# Designing a minibinder against a NifU N-terminal domain protein

The target is the NIF system FeS cluster assembly NifU N-terminal domain-containing protein from Candidatus Woykebacteria.

Target sequence: MNMYKELILEHYQNPQNWGDLSGANVTQLGNNPLCGDVICLKLKIKQGKLADFKYIAQGCALSVACASLLSEEIIGLRLNELINYSKEDMSRLTGIELTPSRLKCSLLALETLKEALRKYVTEKV

Starting binder: MSPEERRYRPLHRRQFRFYIRAGVSPEDIAEFFREEAEKYGSPYIREQYRNMAEFAEEYARRQ

Here is the predicted structure of the unmutated complex.
């Protein structure tokens, strides 16, 4: 049985942490201009930690599922841990090889998160 | 209109509507598109993002 295909399908059909976030202090837009996949992240950052995380997304199954998988791993982590989260970490979460054609879909949520964190850190200076 | 330009126009409207539904202000959407334009070396892609930003700014003025 290929548990990773079932995991991707499950997270596409029932994405975790989907929706709006009351009390969010960071909003970040993300997109893939080649295929039109889009995401909007809402973060609650508190005392150097990601206290809560919500998103909505529209796109391929892999982009939605990766956002859902990522959301389950990152709430409660410190920002300095999150900034170092990598494409190899995403590959482990999905259990699939991230070919060039899959990379943009798989990384949309992660790259959007990292952009939000970079801006947040810069604005605190 | 080039084939590449034609392909991007429907994506512009879809992306804008998505962010509006997400509750993002048109002003913030415009800023996002202007930032995205600066990430690309292709003059065509940069111009498309700038056009998207102008659309969002015009939308904001009509609120």

All structures and binding effects described here are predicted by computer, not measured at the bench.

## The first helix and the target's strands

Trial 1 swaps F18N in the binder's first helix and scores far below the starting design. F18 lies against the target's V38, I39, I56, A57 and Q58, a largely nonpolar patch of strand. With asparagine there, the binder has no reliable predicted placement. A small polar amide is probably a poor substitute for a ring that covers this greasy surface.

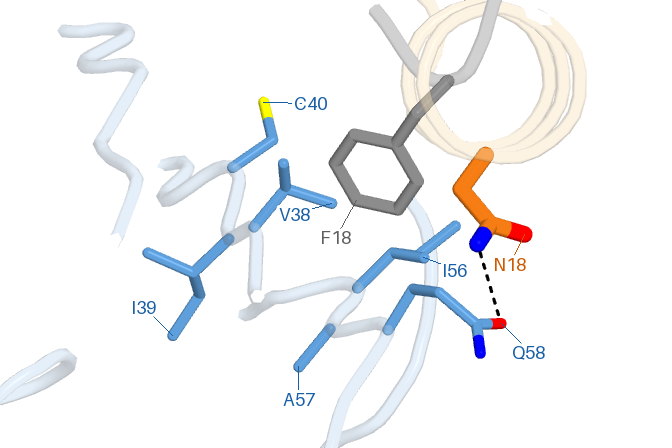
F18N beside the target's V38, I39, C40, I56, A57 and Q58, with the old side chain in gray, the new one in orange and target residues in blue. These views use one predicted model apiece and draw its polar contacts as dashes; the text follows the consensus of the predictions, so the two can differ.

Trial 2, A22Q, one turn further along, scores below the starting design. Alanine and glutamine both rest on the target's C40 and I56, so the longer side chain finds no new partner. It may simply bring bulk and polarity to a spot where a methyl group is enough.

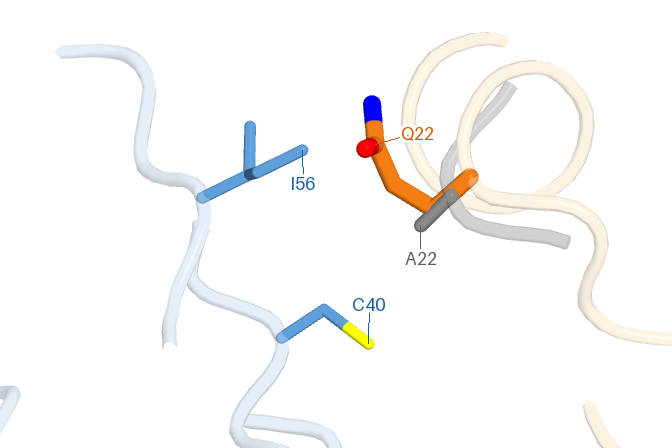
A22Q with the target's C40 and I56.

Trial 3 makes Y8T, early in the same helix, and scores above the starting design, becoming the current lead. The tyrosine only grazes the target's P33 and L34, and threonine makes no lasting contact. The gains appear nearby: binder L11 now meets target C35, while binder H12 and Q15 hydrogen-bond to the backbone of target P33 and N32, respectively. Removing the large ring may let this end of the helix settle closer.

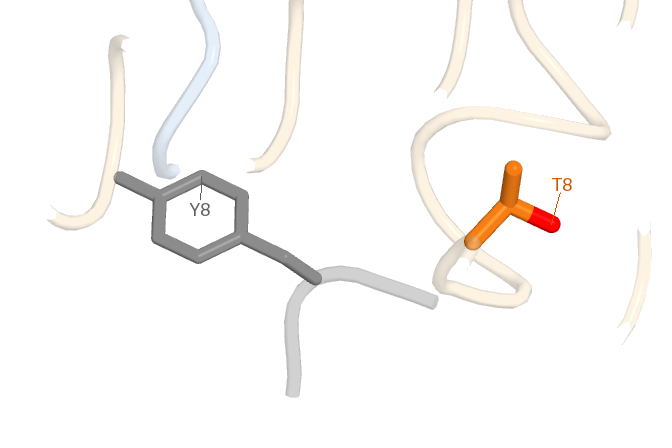
Y8T, with the old binder overlaid on the new pose and no target residue near enough to draw.

## Aromatic side chains along the binding face

In trial 4, the second-helix swap F33S scores below the current lead. The binder's F33 just brushes the target's N31, and serine does not keep even that. Binder L11 also loses target C35, and the hydrogen bonds from binder H12 to the target's P33 backbone and from binder Y19 to target N31 disappear. Such scattered losses suggest that the ring helps hold the binder's helices in position.

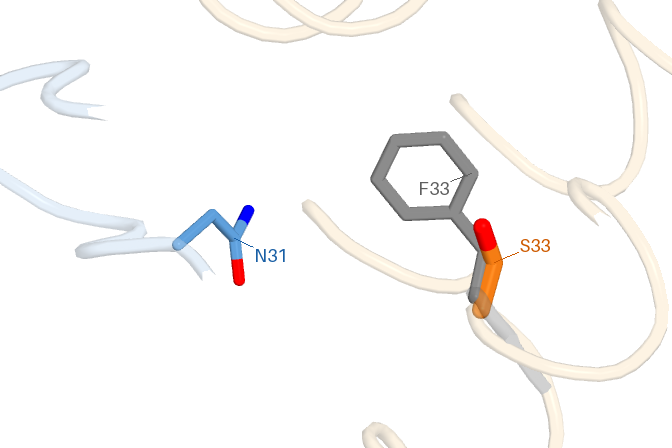
F33S next to the target's N31.

Trial 5 tries the neighboring swap F32Q, which scores far below the current lead. The binder's F32 lies across the target's L29, G30 and N31, and with glutamine no dependable complex is predicted. Glycine leaves a strand's backbone exposed, so a flat, nonpolar ring probably fits here in a way that a flexible polar chain cannot.

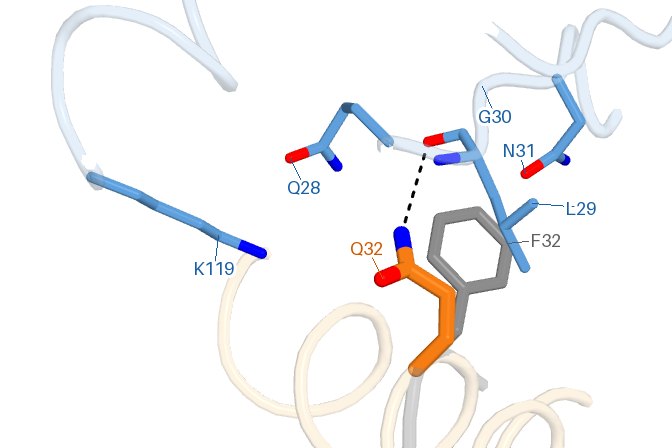
F32Q among the target's Q28, L29, G30, N31 and K119.

F18Y, in trial 6, scores far below the current lead. Tyrosine keeps the ring that covers the target's V38, I39 and I56 through Q58, adding only a hydroxyl, yet the binder's modelled position becomes uncertain. The patch may offer that hydroxyl neither room nor a hydrogen-bond partner.

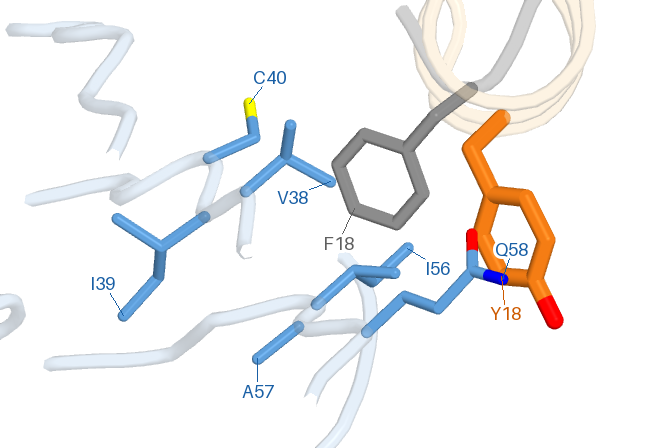
F18Y against the target's V38, I39, C40, I56, A57 and Q58.

## Positions around the rim and away from the target

Trial 7 reverses a charge in the binder's third helix with E57R. It scores above the current lead and is carried forward with Y8T. Neither glutamate nor arginine stays in touch with the target, although binder I45 gains a contact with target L34. A small shift of the third helix could be responsible, but the contacts do not show how the swap would cause it.

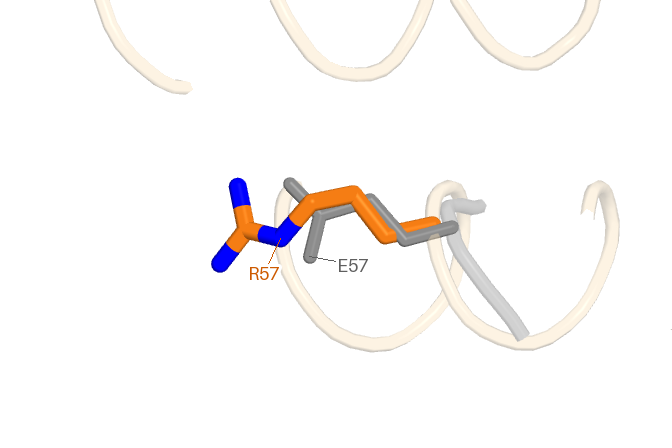
E57R, with no target residue within drawing range.

Trial 8, H12F in the first helix, scores far below the current lead. Histidine both leans on the target's P33 and hydrogen-bonds to its backbone, whereas phenylalanine can only lean. Binder Q15 also loses its hydrogen bonds to the backbone of target N32 and G36, along with its packing on G36, while binder R14 gains a bond to the G36 backbone. The larger, nonpolar ring seems to disturb the polar fit along this stretch.

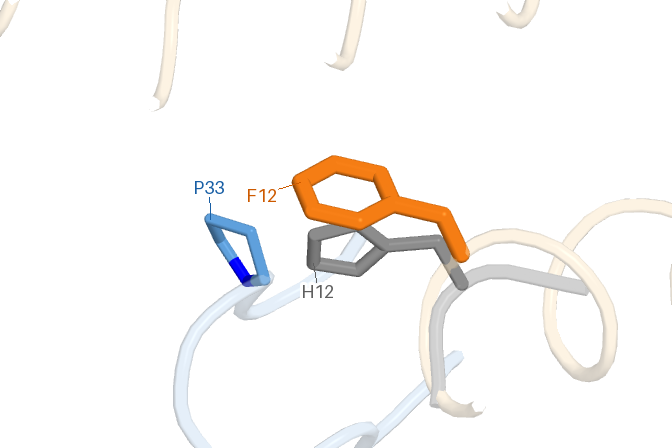
H12F beside the target's P33.

With A30L in the second helix, trial 9 scores above the current lead, and this swap is kept too. Neither side chain holds a contact with the target, but the interface rearranges. Binder F33 now rests on target N31, binder Y44 meets target P33, and binder Q48 hydrogen-bonds to N31. In exchange, binder L11 leaves target C35, and binder H12 and Q15 give up their bonds to the P33 backbone and N31, respectively. Leucine may fill space between the binder's helices and bring the second and third to bear on the target. The result also suggests that the H12 bond is not essential in itself.

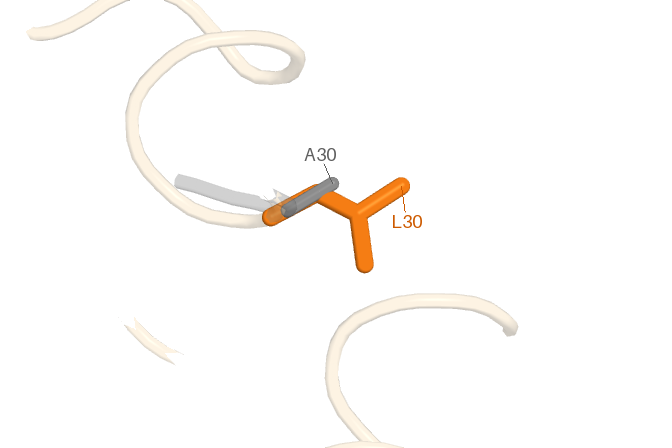
A30L, with no target residue close enough to show.

Trial 10 places P3E at the start of the first helix and scores about level with the current lead, which stands. Neither residue engages the target, consistent with a position that matters little to predicted binding.

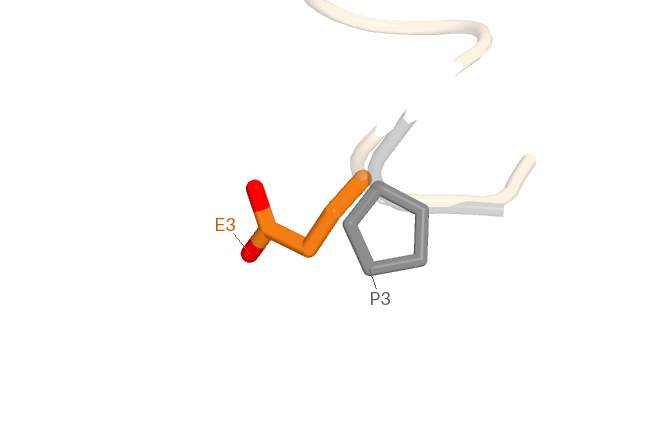
P3E, with no target residue near enough to include.

## The second helix and the neighboring F18 patch

Trial 11, E35R, also scores about even with the current lead and is not kept. The binder's glutamate forms a salt bridge with K119 on a target helix, and arginine instead puts a positive charge near that lysine. The pairing looks unfavorable, so the bridge probably contributes little, perhaps because water screens these charges.

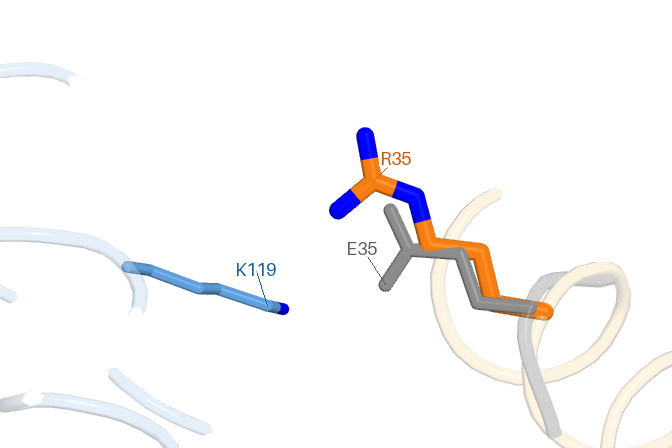
E35R near the target's K119.

The swap in trial 12 is E36W, and it scores far below the current lead. The binder's glutamate only skims the target's N31, while tryptophan reaches P33 in the adjoining loop. A ring against proline is often favorable, so this new contact does not explain the drop.

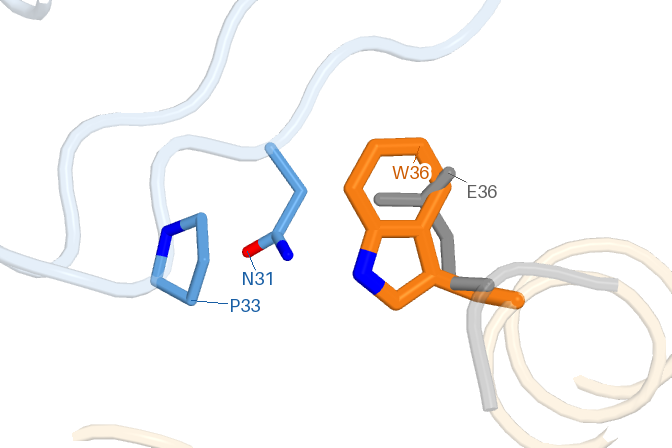
E36W with the target's N31 and P33.

Trial 13 makes F33N and scores far below the current lead. The binder's F33 by now sits against the target's N31, and replacing it leaves no trustworthy predicted arrangement. Serine and asparagine, though tested in different leads, both suggest that this position needs nonpolar bulk.

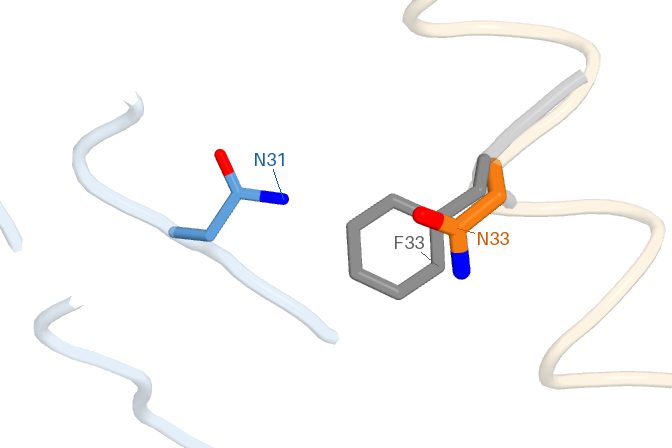
F33N beside the target's N31.

E36Y, in trial 14, scores roughly the same as the current lead, which stays in place. Where glutamate hardly reaches the target's N31, tyrosine touches both N31 and P33 and hydrogen-bonds to the N31 backbone. These additions bring no net predicted gain. Tyrosine may be tolerated better than tryptophan because it is narrower and finds a polar partner.

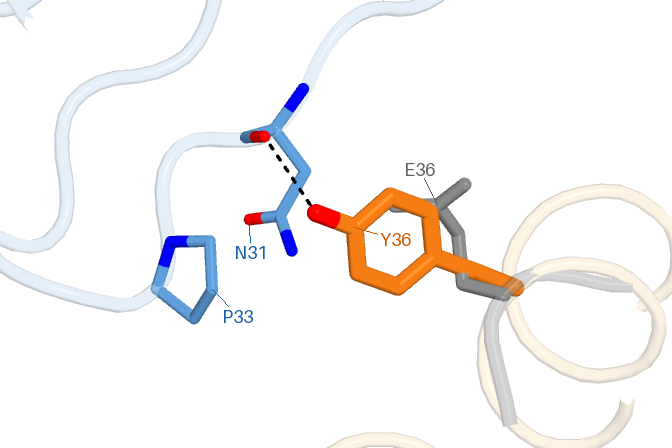
E36Y with the target's N31 and P33.

In trial 15, F32M scores far below the current lead. The ring over the target's L29, G30 and N31 gives way to a flexible chain, and the binder's predicted placement is again unreliable. Since methionine is nonpolar and fares poorly just as glutamine does, the ring's flat, rigid shape probably matters as well as its greasiness.

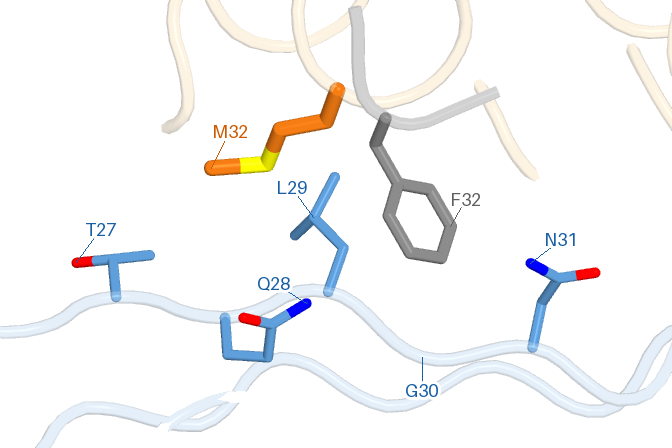
F32M among the target's T27, Q28, L29, G30 and N31.

Trial 16 repeats F18Y, now alongside E57R and A30L, and scores far below the current lead. Once more, phenylalanine's contacts with the target's V38, I39 and I56 through Q58 give way to an uncertain complex. The patch appears to reject the hydroxyl in either background.

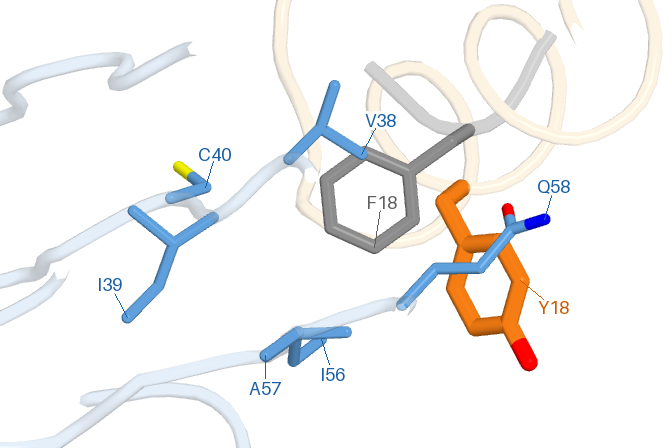
F18Y at the target's V38, I39, C40, I56, A57 and Q58.

## The resulting interface

The best design carries Y8T, E57R and A30L. It scores far above the starting design, and its interface is predicted with confidence.

Final binder: MSPEERRTRPLHRRQFRFYIRAGVSPEDILEFFREEAEKYGSPYIREQYRNMAEFAREYARRQ

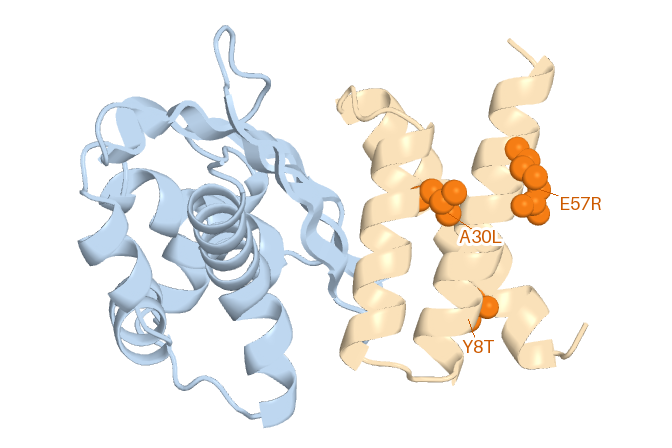
The whole final complex, with the target in pale blue, the binder in pale orange and side chains that differ from the start as orange spheres.

The predictions favor a binder that covers the target's strands with phenylalanine at position 18, over V38, I39 and I56 through Q58, and at position 32, over L29 through N31. They also favor the bulk of binder F33 beside target N31 and a small A22 against target C40 and I56.

Around this core, binder Q15 and Y19 hydrogen-bond to the backbone of target G36 and G30, respectively. Binder Q48 bonds to target N31, and binder Y44 and I45 rest on target P33. Salt bridges join binder E35 to target K119 and binder K39 to target E115, though the first appears dispensable and the second is untested.

On the binder, the predictions argue against polar replacements at 18, 32 and 33, including tyrosine at 18. They also disfavor methionine at 32, glutamine at 22, phenylalanine at 12 and tryptophan at 36. They favor keeping the contacting rings and adjusting positions around them, since T8, L30 and R57 each improve predicted binding without a steady target contact of their own.